# Mutating a minibinder against a bacterial cyclase

The target was a bacterial cyclase, possibly a single domain of the protein.

Target sequence: MLIALLLGGCATNPSRTGTILDLTYSFDEDTVYWPTNEPFHWEKASWGPTQKGYWYASAVYSASEHGGTHLDAPIHFAESGWTVDEIPVANLTGKAIVLDIRSQVESNPDYSLQIDDIARWEDSYGAIPPKAVVLLYTGFGQYWPEKSRYLGSFTPEDPMTLHFPGFSAEAISFLLHKREILGIGIDTASIDPGQSRDFPVHQILGQANCYALENVAHLDRLPPRGARITALPMKIRGGTGAPVRIIAILP

Starting 90-residue minibinder: MKELPQEELEEHLKELLEGVVKIKKEHSEYFLQYLGGYFEADHIKKRKFVEEDGIEKMYVTFSSENAVEVTKIPEEPDYFEMRLVDPKDI

Here is the predicted structure of the unmutated complex.
């Protein structure tokens, strides 16, 4: 009787399969923005019981396009790139690939992802597929939202003093041209390392018409591969970026 | 961050080596980069942020295994105090 084998072969743990993870930090007064950007402002407009006795609440917010958990549209660093509302919706979902560089970052907070790191990952988990969203897991998310630790600076208001890991130009070029990825993400404030002056990763990514996800939460909860990620930014016409709700669906 | 002339960097280094130096916060990262060269370090190995008795400190360990304590001065918020420390004491 093969009943147990057939049931065991079909069964996955329901709490693992299809579990939705929220990879998004809440937006509030502590939300980290680039030092020169307008931060998140939120103010109650109406908040309480009405004269007729029912509850009514509403508020107004404002912020720079880039800050908190957000998406960079290609136009951010490429004049001819897609605006945030022009990114095809089919590109905003894909296979989640997680590159863990915490051991390198532990002994160098200015570390950038190298091609050799990708090669070692692929030796363990197989080639990165086309149309992947590649997430760089640095471990800096543990410091969110404390600005000094998250931005690696005792003077985080000065963008010249920031220290955190990112991608290297060579690594992003390889991913775009040899693996044909849809976009990248990171659990730091920028896909370029904090000490970057010319932002070559942003420029290369934008020229390839691919998007970036910055300040991604909870990368520690994703497997190296097998999850599916969906990143839905506010659809701002002509926008260079936007706040984004990011989810992952576990295998 | 703001750059410093070599003469001021050397003066700050002398004070640091004698015990403690007080530096404007806008110059602090530039001076830490200069110290990396002085220590012959390839990079900064670690930045550890702590708070002790309400005083915020950052410990910077260079790849050369030299370390510097950077301390905020509550009464003088535009300045940091720096001193050499043993990385084993961090």
């Amino acid at each position: 009787m093969l009943i147990a084998l057939l049931l065991g072969g079909c069964a996955t743990n329901p709490s693992r399969t299809g579990t939705i993870l929220d990879l998004t930090y809440s937006f509030d007064e502590d939300t980290v923005y680039w030092p020169t950007n307008e931060p998140f402002h939120w103010e109650k407009a109406s908040w309480g019981p009405t004269q007729k006795g029912y509850w009514y609440a509403s508020a107004v917010y404002s912020a720079s396009e880039h800050g908190g958990t957000h998406l960079d549209a290609p136009i951010h660093f490429a004049e001819s790139g897609w605006t945030v509302d022009e990114i095809p919706v089919a590109n905003l979902t894909g296979k989640a690939i997680v590159l863990d560089i915490r051991s390198q970052v532990e002994s160098n907070p200015d570390y950038s992802l190298q091609i050799d790191d990708i090669a070692r990952w692929e030796d363990s988990y197989g080639a990165i597929p086309p149309k992947a969203v590649v997430l760089l897991y640095t471990g800096f998310g543990q410091y969110w939202p404390e600005k000094s630790r998250y931005l690696g600076s005792f003077t985080p208001e000065d963008p010249m003093t920031l220290h955190f890991p990112g991608f290297s130009a060579e690594a992003i070029s390889f991913l775009l041209h040899k693996r044909e990825i849809l976009g990248i993400g990171i659990d730091t404030a920028s896909i370029d390392p904090g000490q970057s002056r010319d932002f070559p990763v942003h420029q290369i990514l934008g020229q390839a018409n691919c998007y970036a996800l910055e300040n991604v939460a909870h990368l520690d909860r994703l497997p190296p591969r097998g999850a599916r990620i969906t990143a839905l930014p506010m659809k701002i016409r002509g926008g260079t970026g936007a706040p984004v709700r990011i989810i992952a669906i576990l295998p | 961050m703001k750059e410093l002339p070599q003469e001021e960097l050397e003066e700050h280094l002398k004070e640091l080596l004698e015990g403690v130096v007080k530096i404007k916060k806008e110059h602090s990262e530039y001076f830490l980069q200069y110290l990396g060269g002085y220590f012959e370090a390839d990079h900064i190995k670690k930045r550890k942020f702590v708070e002790e008795d309400g005083i915020e400190k950052m410990y910077v360990t260079f790849s050369s295994e030299n370390a510097v304590e950077v301390t905020k001065i509550p009464e003088e918020p535009d300045y940091f105090e720096m001193r050499l420390v043993d990385p084993k004491d961090i």

All structures and binding outcomes here were predicted by computer, not measured.

## Round 1

Predicted affinity following Phe49→Tyr + Val70→Glu fell sharply relative to the starting design. Binder Phe49, on strand 2, had rested against target Ser148, Arg149, Gly152, Ser153 and Phe154, while binder Val70, on strand 4, also touched that phenylalanine. The variant could not be placed reliably, so its contacts were unknown. The added hydroxyl may have crowded a snug site, or the new charge may have been unwelcome beside an aromatic ring.

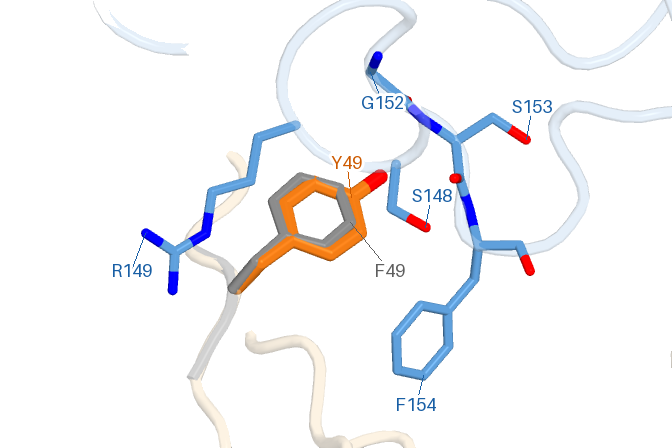
Phe49→Tyr overlaid on the earlier pose, with the old side chain gray, the new one orange, and target Ser148, Arg149 and Gly152 to Phe154 blue. Only one of the repeated predictions is pictured each time, with dashes for its possible hydrogen bonds; a bond that most other predictions lack is treated as absent in the text.

## Round 2

The binding prediction for Leu17→Lys + Lys25→Arg was a gain. On binder helix 2, Arg25 kept lysine's contact with target Thr155 and salt bridge to target Glu157, and added a hydrogen bond to the target's Phe154 backbone. Binder Arg47 also gained one to the target's Gly152 backbone. Position 17, on helix 1, made no lasting contact before or after. Arginine, with its longer reach and extra hydrogen-bond donors, seemed the likelier contributor, though neither mutation was tested alone. Both entered the working design.

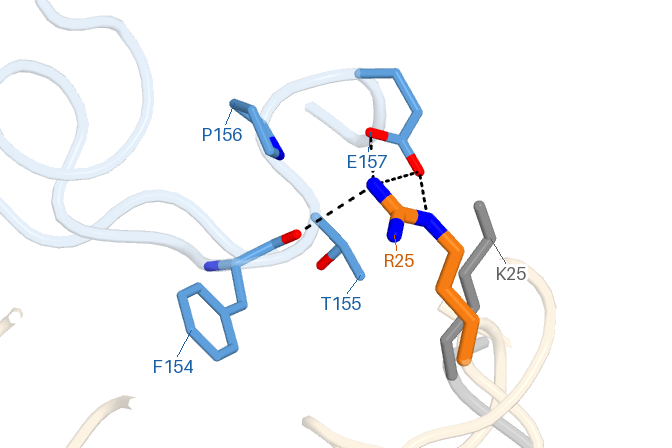
Lys25→Arg beside target Phe154, Thr155, Pro156 and Glu157.

## Round 3

With Arg25→Val + Lys57→Thr, the binder ended up with much weaker predicted binding than the working design. Val25 only grazed target Thr155, losing the salt bridge and hydrogen bond, and binder Arg47 lost its bond to target Gly152. Position 57, on strand 3, stayed at the fringe of target Phe154. A short, uncharged side chain probably served poorly near the target's acidic Glu157.

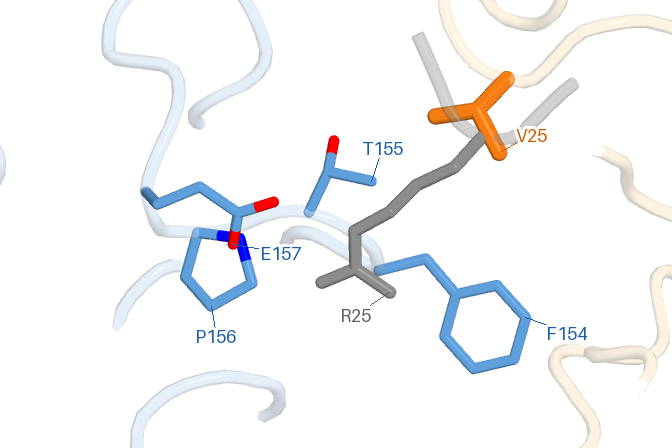
Arg25→Val beside target Phe154 to Glu157.

## Round 4

Modelled affinity after Arg25→Lys + Glu29→Ala dropped far below that of the working design. Binder Glu29, on helix 2, had touched target Thr161 and hydrogen-bonded to target His163, a bond alanine's methyl group cannot make. No dependable complex emerged. Since the starting design had docked with Lys25, suspicion fell mainly on the alanine.

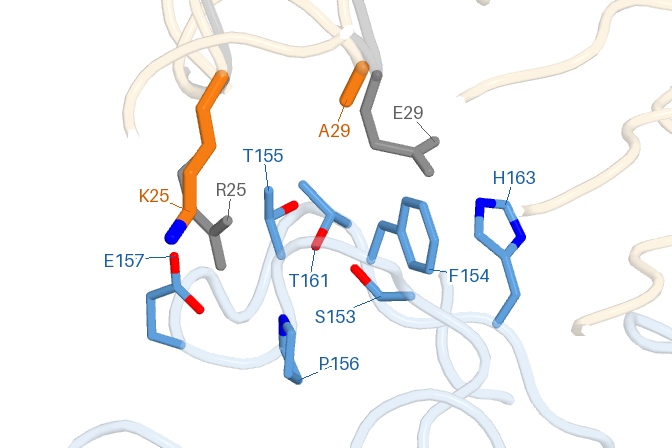
Arg25→Lys + Glu29→Ala near target Phe154, Thr155, Glu157, Thr161 and His163.

## Round 5

The computed result for Arg25→Val + Lys72→Leu was a large loss of binding. Lys72, in a binder loop, had leaned against target Phe154. The variant's placement was too uncertain to show whether leucine could do the same. Valine again removed the length and charge at position 25, which may explain much of the loss.

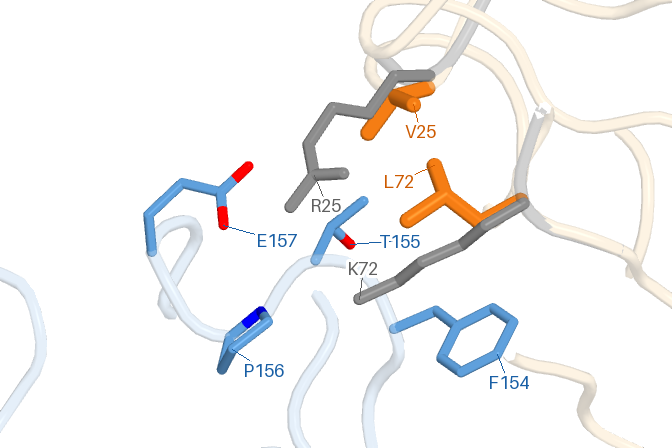
Arg25→Val + Lys72→Leu overlaid on the earlier pose, with target Phe154 to Glu157.

## Round 6

As for Glu29→Asp + Met58→Arg, the binder was predicted to bind far worse. Binder Met58, on strand 3, had offered a flexible, nonpolar surface to target Phe154. The variant found no trustworthy docking position. Aspartate may have been too short to reach target His163, and arginine may have disturbed the hydrophobic cluster around the target ring.

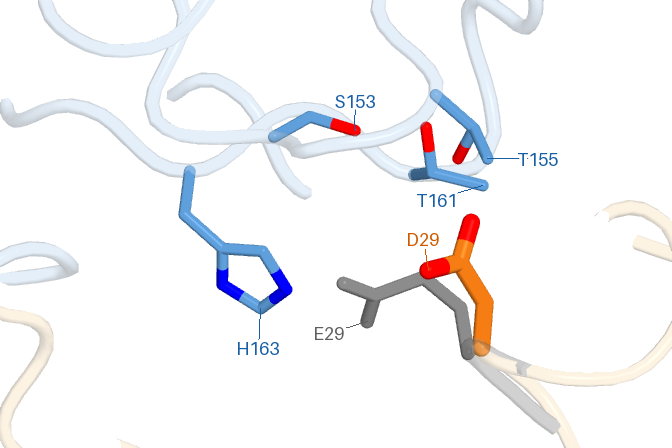
Glu29→Asp overlaid on the earlier pose, with target Ser153, Thr155, Thr161 and His163.

## Round 7

Expected affinity following His43→Gln + Met58→Tyr decreased steeply. His43, in a binder loop, had hydrogen-bonded to the target's Ser107 backbone and lain against target Asn108, whereas glutamine merely brushed the latter. Binder Tyr58 still met target Phe154, but binder Lys45 and Arg47 lost their respective links to target Ser107 and Gly152. Either the missing histidine ring or the bulkier tyrosine could have unsettled the fit.

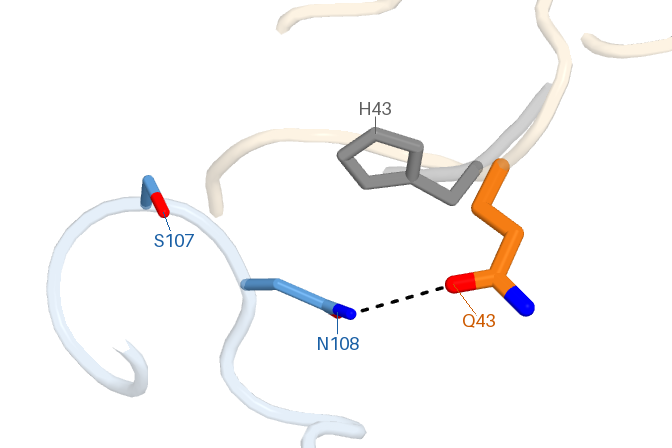
His43→Gln beside target Ser107 and Asn108.

## Round 8

The binding prediction for Glu29→His + Phe49→Val was a heavy loss. The complex could not be modelled with confidence. Valine was probably too small to cover the target surface from Ser148 to Phe154 as phenylalanine had, and histidine removed the carboxylate that had partnered target His163.

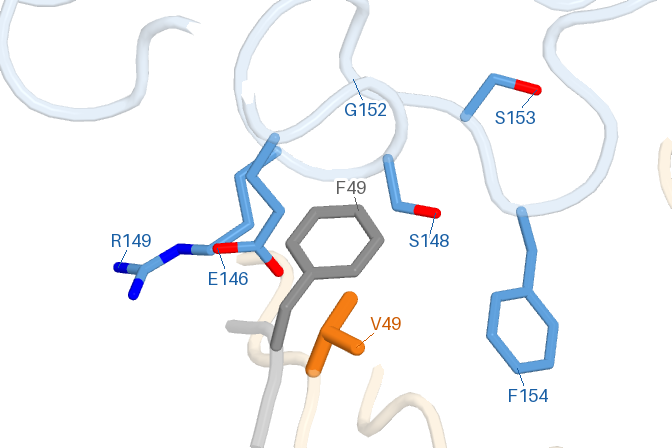
Phe49→Val near target Glu146, Ser148, Arg149 and Gly152 to Phe154.

## Round 9

With Phe49→Leu + Phe80→Trp, predicted binding ended up much weaker. Binder Phe80, on strand 5, had sat against target Phe154 and Thr155, but the variant's contacts could not be established. Both replacements were hydrophobic, suggesting that size and shape mattered at one or both positions: leucine lacks a flat ring, and tryptophan needs more room.

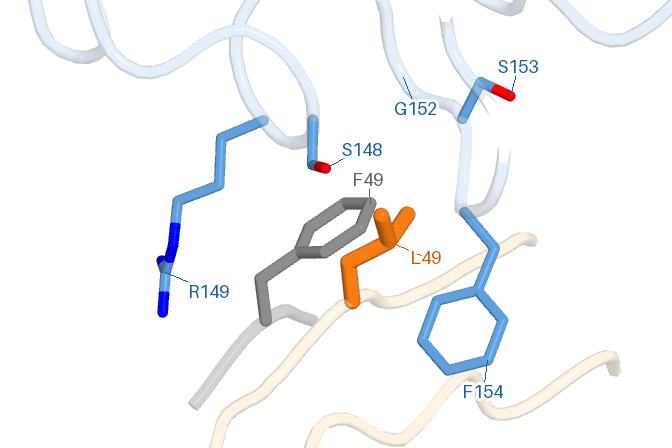
Phe49→Leu near target Ser148, Arg149 and Gly152 to Phe154.

## Round 10

Computed affinity after Glu29→Asp + Glu56→Ala fell greatly. Binder Asp29 still touched target Thr161 but no longer bonded to target His163, and binder Arg25 and Arg47 lost their hydrogen bonds to the target backbone. Ala56, on binder strand 3, made fuller contact with target Phe154 than glutamate had. Because aspartate preserved the charge, the result suggested that reach mattered at position 29.

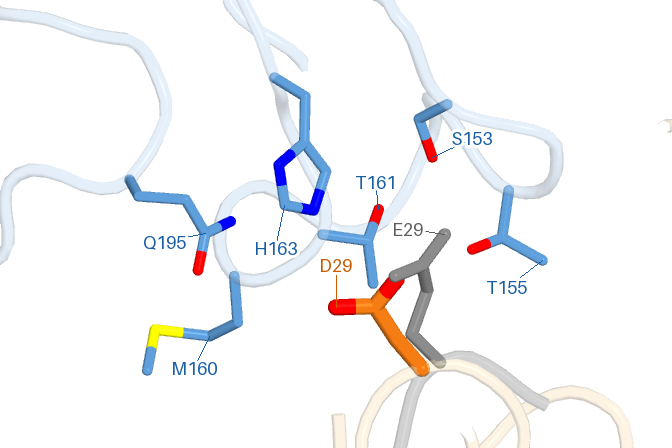
Glu29→Asp near target Met160, Thr161, His163 and Gln195.

## Round 11

The modelled outcome for Arg25→Lys + Phe80→Val was a major loss of binding. No reliable arrangement of the two proteins was found. As lysine had been workable at position 25 initially, the likelier cause was removing the binder ring that had covered target Phe154 and Thr155.

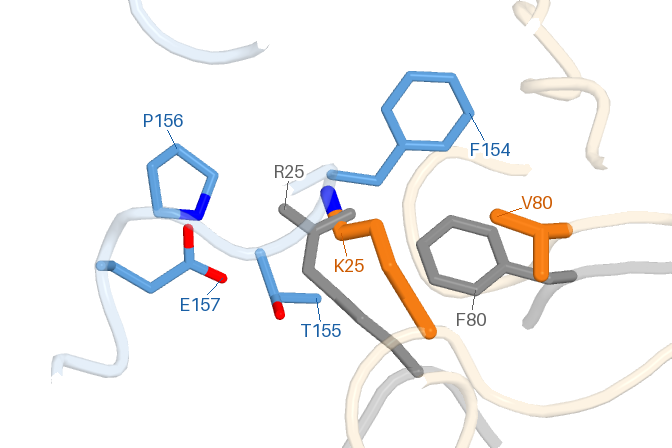
Arg25→Lys + Phe80→Val beside target Phe154 to Glu157.

## Round 12

As for Arg47→Leu + Glu51→Lys, the binder was predicted to bind far better. On binder strand 2, Arg47 had touched target Pro109 and His163 and hydrogen-bonded to that histidine and the target's Gly152 backbone. Leucine gave up the bonds but nestled against the same residues. Binder Met1 and Ile44 gained contacts with target Met160 and Pro109, respectively.

A compact nonpolar side chain plausibly suited this patch of rings and backbone, avoiding the cost of stripping water from a charge. Position 51, also on strand 2, had no persistent contact either way, although its charge reversal could have contributed. Both mutations joined the working design.

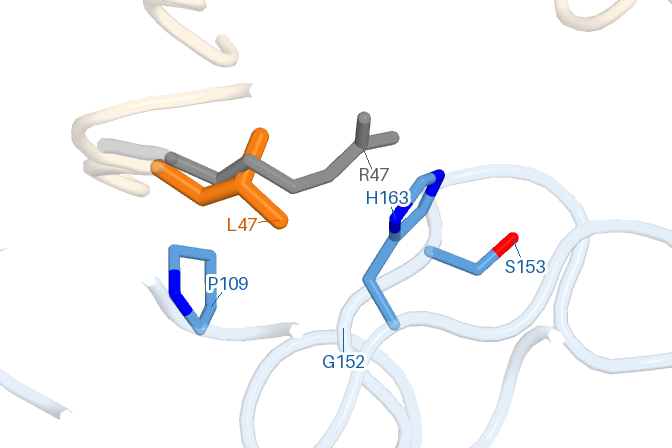
Arg47→Leu among target Pro109, Gly152, Ser153 and His163.

## Round 13

Predicted affinity following Arg25→Lys + Ser28→Leu stayed about level with the updated working design. Binder Lys25 retained contact with target Thr155 and the salt bridge to target Glu157 but lost the backbone hydrogen bond, suggesting that bond was dispensable here. Position 28, on helix 2, went from skimming target Thr155 to skimming target Phe154. Neither mutation was kept.

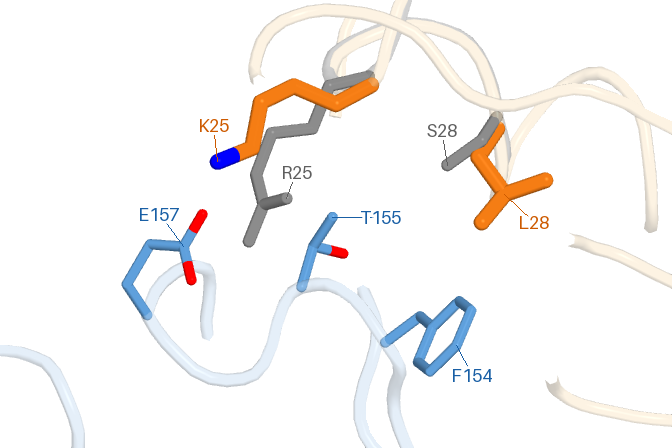
Arg25→Lys + Ser28→Leu beside target Phe154, Thr155 and Glu157.

## Round 14

The binding prediction for His43→Thr + Glu56→Met was a large loss. Binder Thr43 remained against target Asn108 but lacked the hydrogen bond to the target's Ser107 backbone, while binder Met56 settled against target Phe154. Together with round 7, this pointed to histidine's bond being valuable, though neither round isolated it.

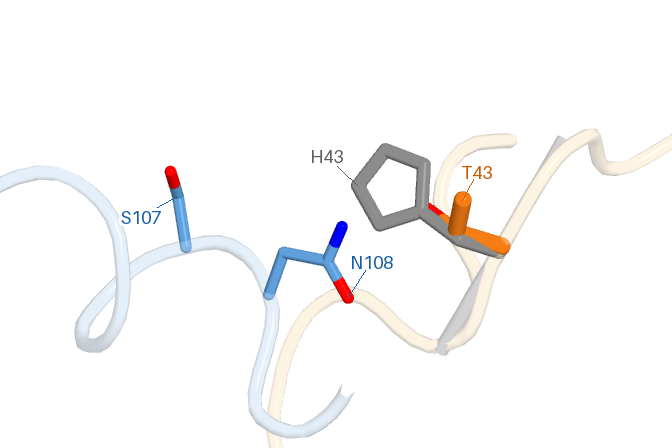
His43→Thr beside target Ser107 and Asn108.

## Round 15

With Arg25→Lys + Lys46→Arg, the binder was expected to bind about as well as before. Binder Lys25 touched target Thr155 but this time made neither the hydrogen bond nor the salt bridge, so a long, positive side chain may have mattered more than any particular bond. Position 46, on strand 2, remained in marginal contact with target Pro109. The working design was unchanged.

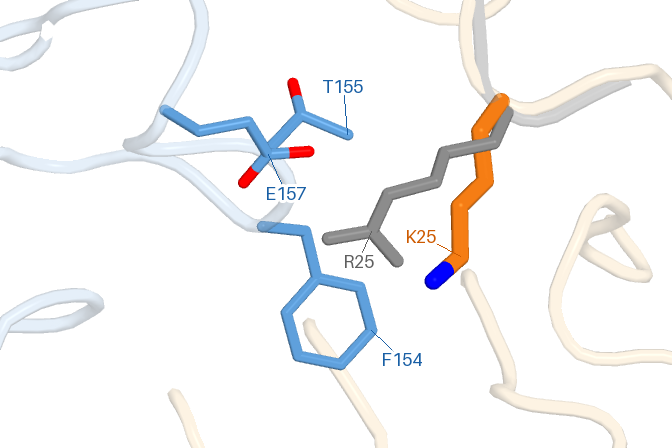
Arg25→Lys beside target Phe154, Thr155 and Glu157.

## Round 16

Modelled affinity after Glu29→Tyr + Glu56→Tyr decreased sharply. Binder Tyr29 still met target Thr161 but lost both packing and hydrogen bonding with target His163. Binder Tyr56, like glutamate, hardly reached target Phe154. Separation from the target histidine was the more evident explanation, consistent with round 10.

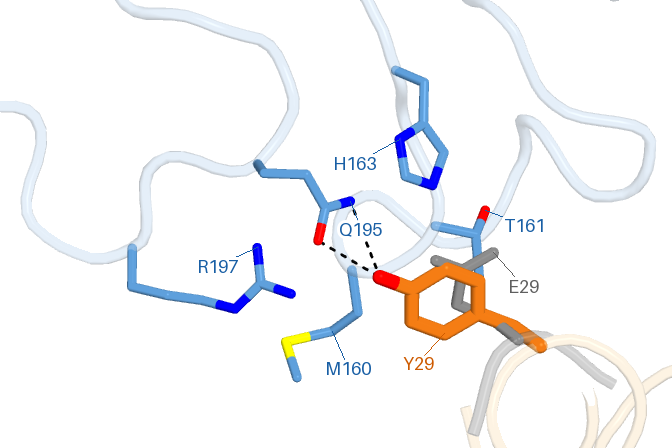
Glu29→Tyr near target Met160, Thr161, His163, Gln195 and Arg197.

## Round 17

The computed result for Met58→Arg + Glu76→Asp was a loss of binding. Binder Arg58 stayed against target Phe154 and added a hydrogen bond to the target's Gly152 backbone. However, binder Met1 and Lys45 lost their respective contacts with target Met160 and Ser107, and binder Glu56 came close to the similarly charged target Glu146. Binder loop position 76 made no sustained contact in either form, so arginine probably cost more than its new bond returned.

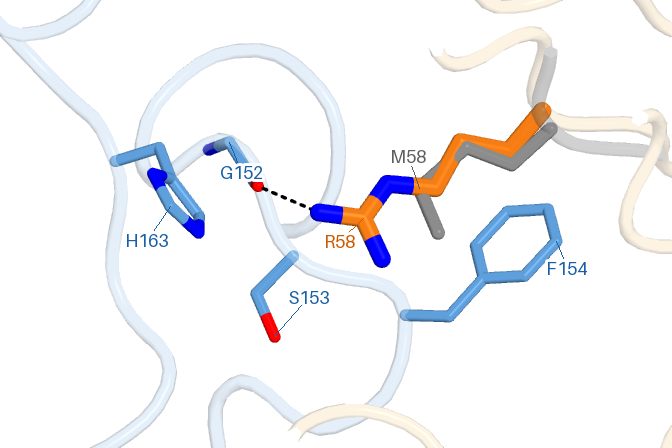
Met58→Arg near target Gly152, Ser153, Phe154 and His163.

## The final design

The best design came from round 12 and carried Leu17→Lys + Lys25→Arg + Arg47→Leu + Glu51→Lys. It was predicted to bind far better than the start, with a confidently modelled interface.

Final sequence: MKELPQEELEEHLKELKEGVVKIKREHSEYFLQYLGGYFEADHIKKLKFVKEDGIEKMYVTFSSENAVEVTKIPEEPDYFEMRLVDPKDI

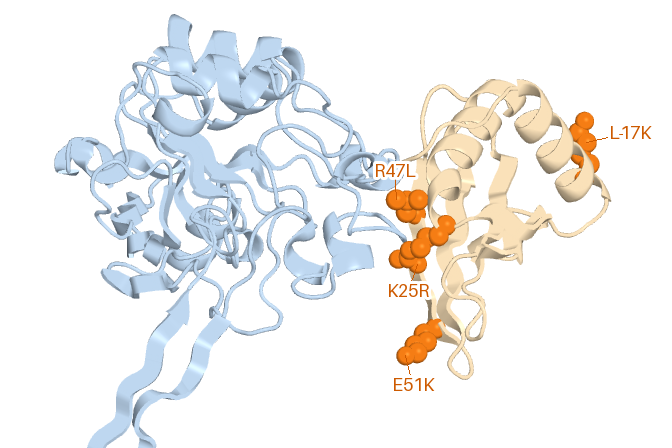
The whole final complex, with the target pale blue, the binder pale orange and side chains that differ from the start as orange spheres.

## What the target wanted from a binder

The predictions favored a largely nonpolar cradle for target Phe154, formed by binder Phe49, Met58, Val70, Lys72 and Phe80. Beside it, they favored leucine over arginine at binder position 47, facing target Pro109, Gly152 and His163. The preferred polar anchors were binder Glu29, long enough to bond to target His163, and binder His43, bonded to the target's Ser107 backbone. Binder position 25 was best served by a long, positive side chain near target Glu157, with lysine comparable to arginine in the later designs.

Mutations always came in pairs, so these individual preferences remained inferences. The predictions argued against replacing binder Phe49, Phe80, Glu29 or His43, shortening position 25 to valine, or putting a charge at 58 or 70. They also cautioned against adding a hydrogen bond at the expense of nonpolar fit.